Side-chain substitutions in a minibinder against ComFB

The target was competence protein ComFB from Gemmatimonadota.

Target sequence: MIVNVMEHHVVEAYERLKAIVADFEDSPEHREDVVVYALNRLPPKYVVTHEGKAVTEAALDAPQHRTAIEVQVIEALRQVARVPRSKRRHSQGGG

Starting binder sequence: SVAARMAEVRKLIKIFRSLLETNLAQIKDDGDLKDEVAQIKGVIKTTDADLEAMSDAELLDALGAFMKVFKHVNRRMNEKAAAQ

Backbone model:
């Protein structure tokens, strides 16, 4: 099964960092928005085997790589907080 | 809580500062990255005492400034590494 190793790192960062953005509404839909936003702005790390996953995880363990993921998640949280789905629903419906 | 949230913000800023100090040591003599060096120097002068004295609003502004510099420097260093 093909897996992007970055996905679980993004999800873990989301859970830890969402409280920093006070205006962010924590919902399943907003979680999906944040995770997708961050993943699309990070280099993907696709793996198939357990060995490939272990090698890739070791390479990602450096503080600069972890912090780059955190930056993208914080930016994603700010973006979703700025234009939440509740406001977009009203805009799509024409009022 | 708000206090716990602001403690996490200070922790993040200190992490950014440390990583940018490492980046600075790596790129300080690179003429192509002179603007990046100046940006790092501008943010890393923020001391622990400065961070403790900042209001919540000032801390969030500082977090944004550190993130902006970190993102820009990381992108430029990655671009140069890929060009090699």
């Amino acid at each position: 099964m093909i897996v992007n190793v970055m996905e679980h790192h993004v999800v873990e960062a989301y859970e830890r960092l969402k409280a920093i953005v006070a205006d962010f509404e924590d919902s399943p839909e907003h979680r999906e928005d944040v995770v997708v936003y961050a993943l699309n702005r990070l280099p993907p790390k696709y793996v198939v085997t357990h060995e490939g996953k272990a090698v890739t995880e070791a390479a990602l363990d450096a503080p600069q790589h972890r912090t780059a993921i955190e930056v993208q998640v914080i930016e994603a949280l700010r973006q979703v907080a700025r234009v939440p789905r509740s406001k977009r629903r009203h805009s799509q419906g024409g009022g | 809580s708000v206090a716990a949230r602001m403690a996490e913000v200070r922790k993040l800023i200190k992490i950014f500062r440390s990583l940018l100090e490492t980046n600075l040591a790596q790129i300080k003599d690179d003429g192509d990255l002179k603007d990046e060096v100046a940006q790092i120097k501008g943010v890393i002068k923020t001391t622990d005492a400065d961070l403790e004295a900042m209001s919540d609003a000032e801390l969030l502004d500082a977090l944004g400034a550190f993130m902006k510099v970190f993102k820009h420097v990381n992108r430029r260093m990655n671009e140069k590494a890929a060009a090699q």

Nothing was measured in the lab: every structure and every outcome was a computer prediction.

1. The first candidate was R5M+M67V. R5, on the binder's helix 1, lay against target A19 and I20, while M67, on its helix 4, rested on target V71 and I74. The pair ranked lower than the starting design and was dropped. It could not be placed reliably on the target, so there were no contacts to show which substitution was responsible.

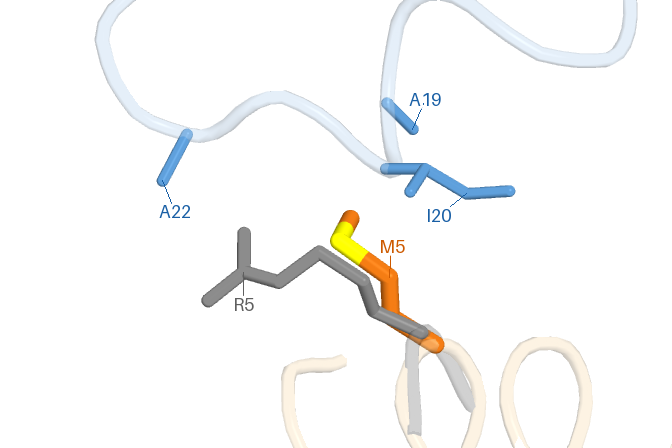
R5M is overlaid on the earlier design's pose, with the old side chain gray, the new one orange, and target A19, I20 and A22 blue. In every panel, a dashed line is a polar contact in that particular model; the text follows the consensus of the predictions, so the two can differ.

2. Next came F70L, on helix 4, where the binder's phenylalanine covered target T67, A68 and V71. The result was a predicted loss, and F70 stayed. No dependable binding arrangement emerged. Leucine is also hydrophobic, so the size or flat shape of the ring probably mattered here.

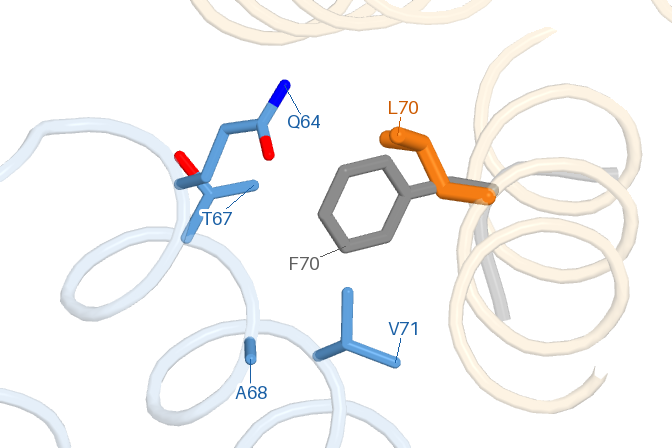
F70L is overlaid on the earlier pose beside target Q64, T67, A68 and V71.

3. L60Q changed a helix 4 leucine that only grazed target R78. It brought a large predicted gain and became the best design so far. The glutamine side chain hydrogen-bonded to target R78 and to the backbone of target I20, and its own backbone also bonded to R78. An amide can both donate and accept hydrogen bonds, which likely let it bridge two target helices. That apparently outweighed the packing lost between binder R5 and target A19, and between binder E8 and target I20.

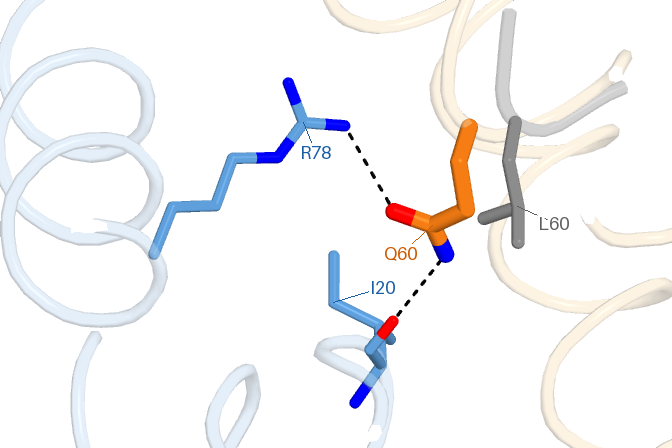
L60Q is shown with target I20 and R78.

4. With Q60 carried forward, L12A shortened a helix 1 leucine that leaned on target L17. This candidate ranked far lower and was discarded. The alanine just brushed target I20, and binder K71 lost its packing against target V71. A lone methyl group was probably too small to fill the space between the proteins.

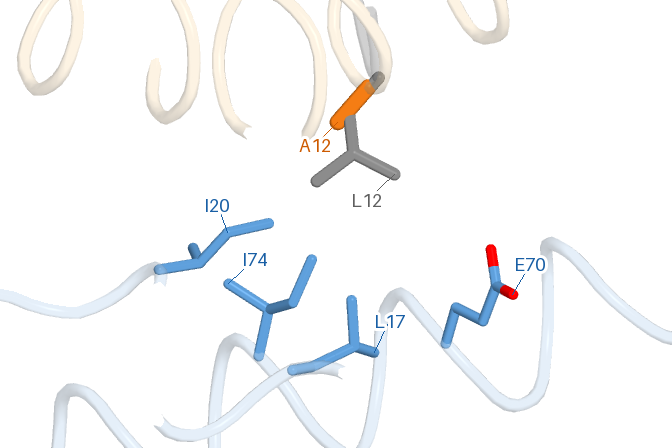
L12A is shown among target L17, I20, E70 and I74.

5. F16A+F70N replaced two of the binder's aromatic rings. F16, on helix 1, touched target T67 and V71, while F70 now spanned target Q64, T67, A68 and V71. The combination was predicted to be severely damaging and was not kept. The complex could not be modelled with confidence. Losing so much nonpolar surface was a plausible cause, though neither substitution was isolated.

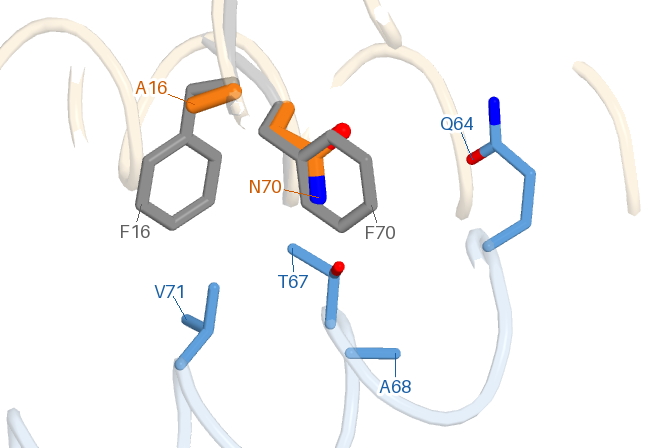
F16A+F70N is overlaid on the earlier pose near target Q64, T67, A68 and V71.

6. In N23H+K71Y, two polar binder residues changed. N23 had hydrogen-bonded to target Q64, and K71 had lain along target V71 and E75, forming a salt bridge with the latter. A large predicted loss left the best design so far unchanged. There was no trustworthy structure to inspect. Tyrosine lacks the charge for a salt bridge, and histidine may have fitted poorly where asparagine had bonded, so either could have contributed.

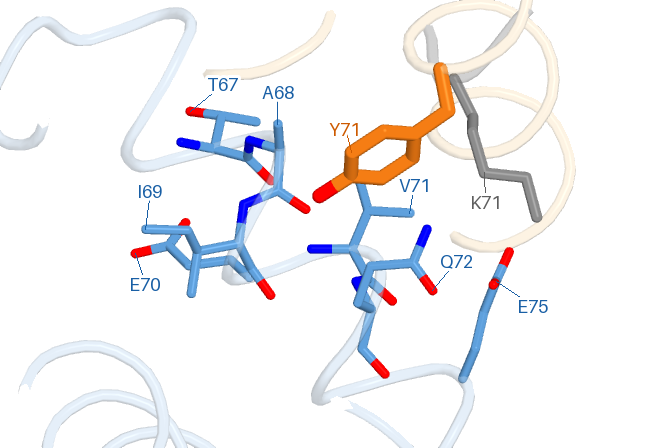
K71Y is overlaid on the earlier pose, with target residues including V71, Q72 and E75.

7. R5L+F70S altered both contacting helices. Binder R5 now sat against target I20 and A22, and binder F70 against target Q64, T67, A68 and V71. Predicted to be strongly deleterious, the pair was set aside. Its position on the target was uncertain. Small, polar serine seemed a poor stand-in for a ring, in keeping with F70L, but R5L may have shared the blame.

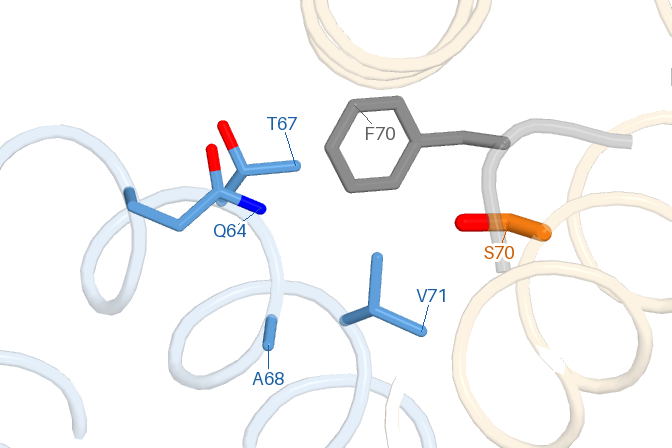
F70S is shown with target Q64, T67, A68 and V71.

8. K71R+N74I lay entirely on helix 4. Binder K71 contacted target V71 and paired with the charge of target E75, whereas binder N74 scarcely reached target Q64. The candidate ranked lower and was dropped. Arginine preserved the salt bridge but not the lysine's packing, and isoleucine remained at the fringe of Q64. The lost packing may have mattered, as may putting a nonpolar group beside a polar one.

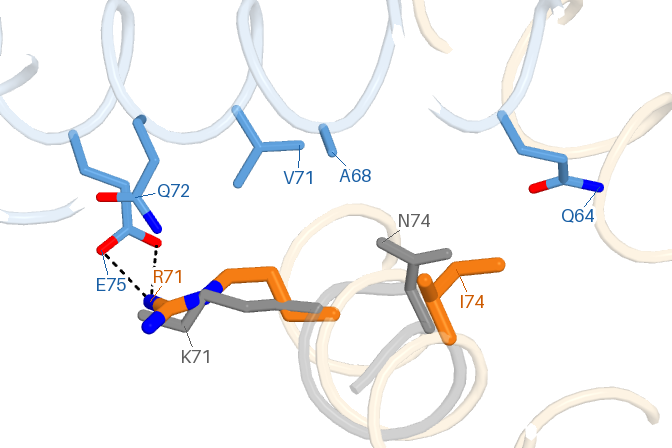
K71R+N74I is shown along target Q64, A68, V71, Q72 and E75.

9. L12E+I15T made two helix 1 positions more polar. Binder L12 rested on target L17, and binder I15 made only glancing contact with target T67. The predicted loss was large, so both original residues remained. No reliable complex was obtained. A carboxylate near the target's nonpolar L17 and I20 would likely be costly to strip of water, although the effect of I15T could not be separated.

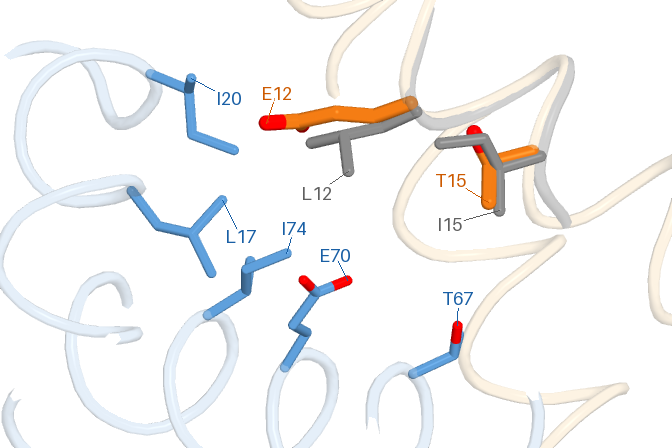
L12E+I15T is overlaid on the earlier pose with target L17, I20, T67, E70 and I74.

10. L12V changed the same binder leucine, the neighbour of target L17, by itself. It was predicted to be neutral, and the best design so far kept L12. Valine made light contact with target L17, I20 and I74. Set beside L12A, this suggested that the position needed some hydrophobic bulk but could do without close packing on L17.

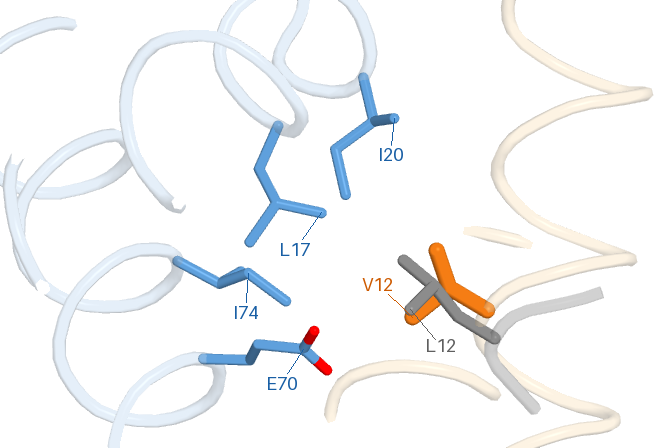
L12V is shown among target L17, I20, E70 and I74.

11. M67Y put an aromatic ring in place of the binder methionine that lay across target V71 and I74. It ranked far lower and was not retained. The binding geometry was too uncertain to give contacts. A flexible, unbranched methionine may have followed this nonpolar surface in a way that a rigid, bulkier tyrosine could not.

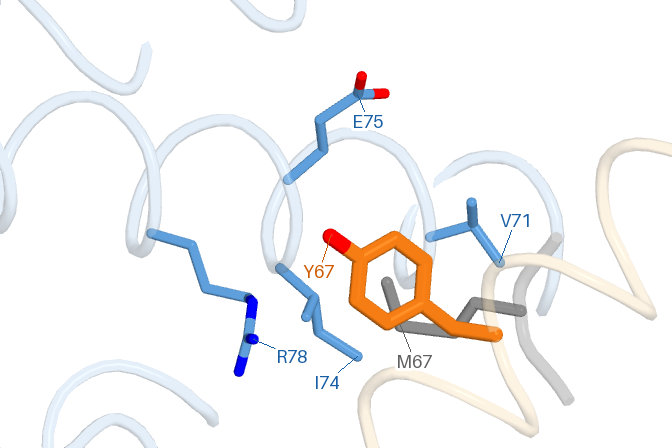
M67Y is shown beside target V71, I74, E75 and R78.

12. F16E exchanged the helix 1 ring touching target T67 and V71 for an acidic side chain. The substitution was predicted to be tolerated, with no clear gain, so F16 stayed. Glutamate only skimmed those two residues, while binder E8 regained packing against target I20. Either that compensated or the ring had contributed little. In hindsight, F70N became the likelier culprit in the fifth candidate.

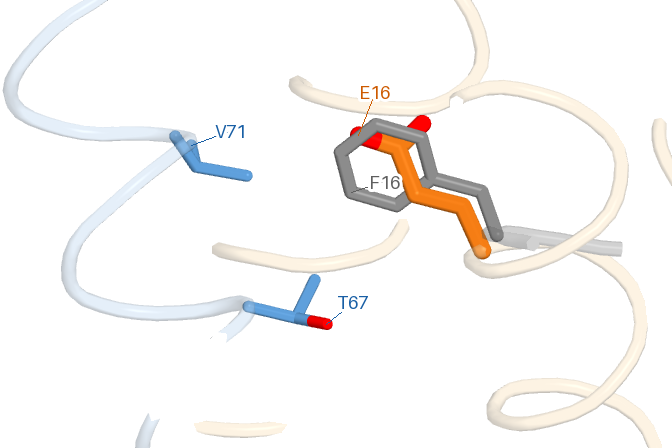
F16E is shown with target T67 and V71.

13. L63A trimmed a helix 4 leucine that had only marginal contact with target I20, I74 and R78. This was predicted to be highly damaging, and the leucine was kept. The candidate had no well-defined placement, and the sparse original contacts did not explain so large an effect. Perhaps L63 supported the binder's own helices or filled space beneath the interface.

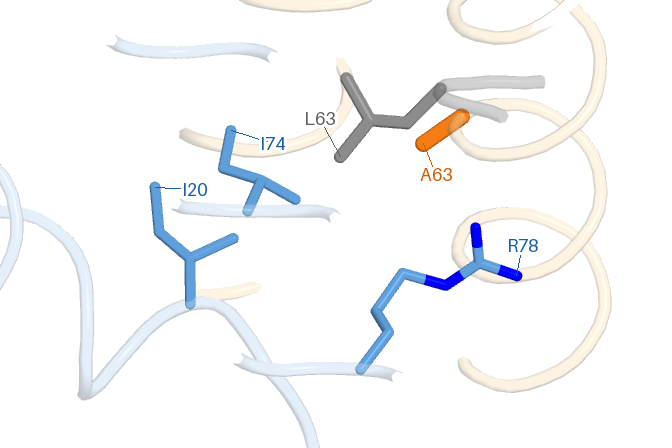
L63A is shown near target I20, I74 and R78.

14. The next candidate was L19H+Q60E. Binder L19, on helix 1, sat against target P63 and T67, and binder Q60 linked the backbone of target I20 to target R78. A predicted loss followed, and neither substitution was kept. Histidine packed and hydrogen-bonded with T67 but left P63, while glutamate retained only its backbone bond to R78. Despite a charge complementary to arginine, a carboxylate cannot donate a hydrogen bond as glutamine does, which may explain part of the loss.

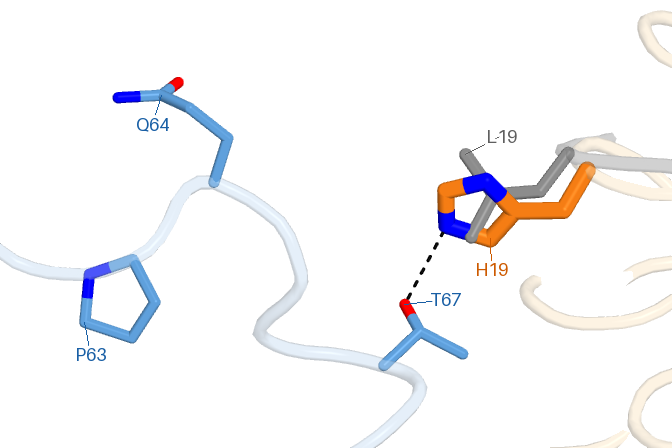
L19H is shown with target P63, Q64 and T67.

15. Q60L+F70T restored the starting leucine where binder Q60 bonded to target I20 and R78, and replaced the ring over target Q64, T67, A68 and V71. It ranked far lower and was discarded. Leucine made only faint contact with I20 and R78, as did threonine with V71. Binder R5 shifted from target A22 to A19, bonding to its backbone, and binder E8 reached target R16. These additions apparently could not make up for weakening helix 4 at two sites.

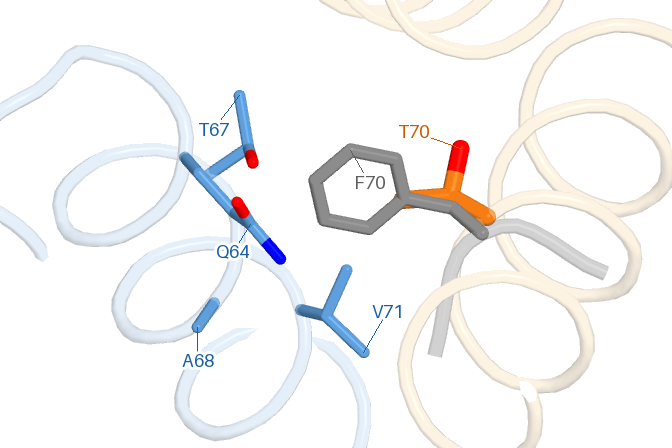
F70T is shown facing target Q64, T67, A68 and V71.

16. L19F+F70Y enlarged two binder residues: L19, against target P63 and T67, and F70, against target Q64, T67, A68 and V71. The pair was predicted to be strongly deleterious and went no further. The new phenylalanine added contact with Q64, but tyrosine held only T67 and V71, and binder Q60 lost its side-chain bond to target R78. Crowding at one end of the interface may have disturbed the other.

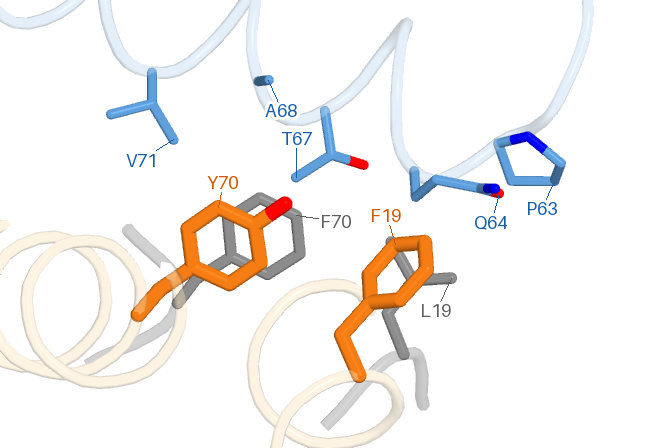
L19F+F70Y is shown with target P63, Q64, T67, A68 and V71.

17. E8L+L12V changed adjacent turns of helix 1, where binder E8 hardly met target I20 and binder L12 rested on target L17. Predicted to be advantageous, it became the best design so far. Both new side chains settled against target I20, as did binder L63, probably enclosing it in a better hydrophobic cluster. Because L12V alone had been neutral, the gain likely came from E8L, by itself or together with the smaller valine.

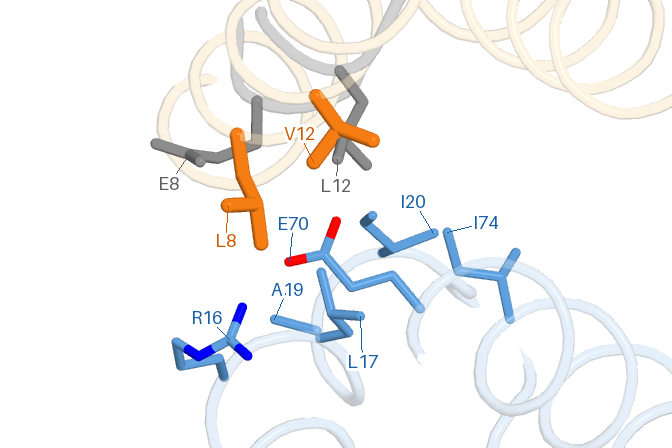
E8L+L12V is shown with target residues including R16, L17, A19 and I20.

18. On that background came F16I+L19T. Binder F16 touched target T67 and V71, and binder L19 now touched target P63, Q64 and T67. The pair was predicted to be beneficial and was kept. Isoleucine held on to V71, while threonine lay against Q64 and T67 and hydrogen-bonded to T67. Binder L8 also reached target L17, although binder F70 lost contact with target Q64. The smaller side chains and the new bond may have seated helix 1 better, but neither substitution could be credited alone.

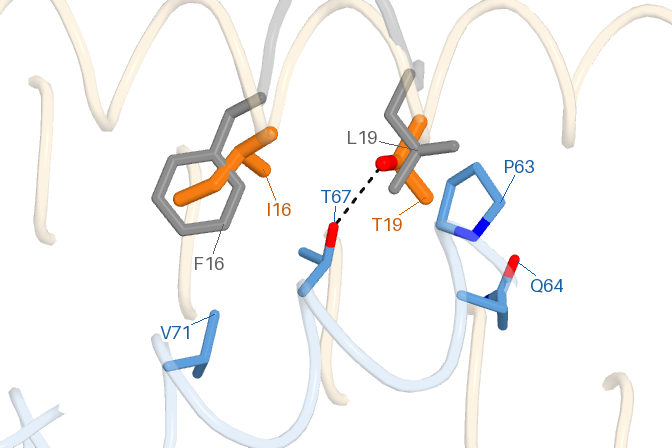
F16I+L19T is shown with target P63, Q64, T67 and V71.

That last candidate was the best overall. It carried E8L+L12V+F16I+L19T+L60Q, ranked far higher than the starting design, and had a confidently predicted interface.

Final binder sequence: SVAARMALVRKVIKIIRSTLETNLAQIKDDGDLKDEVAQIKGVIKTTDADLEAMSDAELQDALGAFMKVFKHVNRRMNEKAAAQ

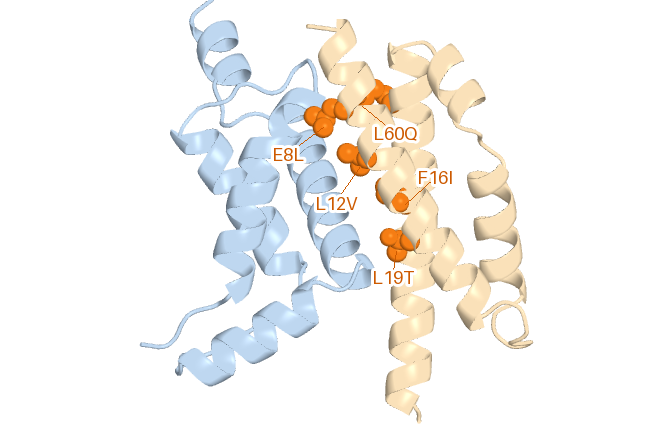
The whole final complex is shown with the target pale blue, the binder pale orange, and the side chains that differ from the start as orange spheres.

Against ComFB, the predictions favored two binder helices that covered a nonpolar surface and made polar contacts at its edges. Target I20 was best surrounded by aliphatic side chains, here binder L8, V9, V12 and L63, with R5 alongside. Around target V71, the preferred binder residues were a flexible methionine at 67 and phenylalanine at 70, and every candidate that changed either ranked lower. Binder position 16 was more forgiving and needed no ring.

At the edges, the predictions most clearly favored glutamine at binder position 60, bridging the backbone of target I20 and target R78. The top design also paired binder K71 with target E75, bonded a small hydroxyl side chain at binder position 19 to target T67, and offered binder N23 and N74 to target Q64, though none of these was tested singly.

The predictions argued against alanine at binder positions 12 and 63, tyrosine at 67, and leucine at 60 or 70. With less certainty, because the substitutions came in pairs, they also disfavored an acidic residue at 12 or 60, a small polar one at 70, and added bulk at both 19 and 70.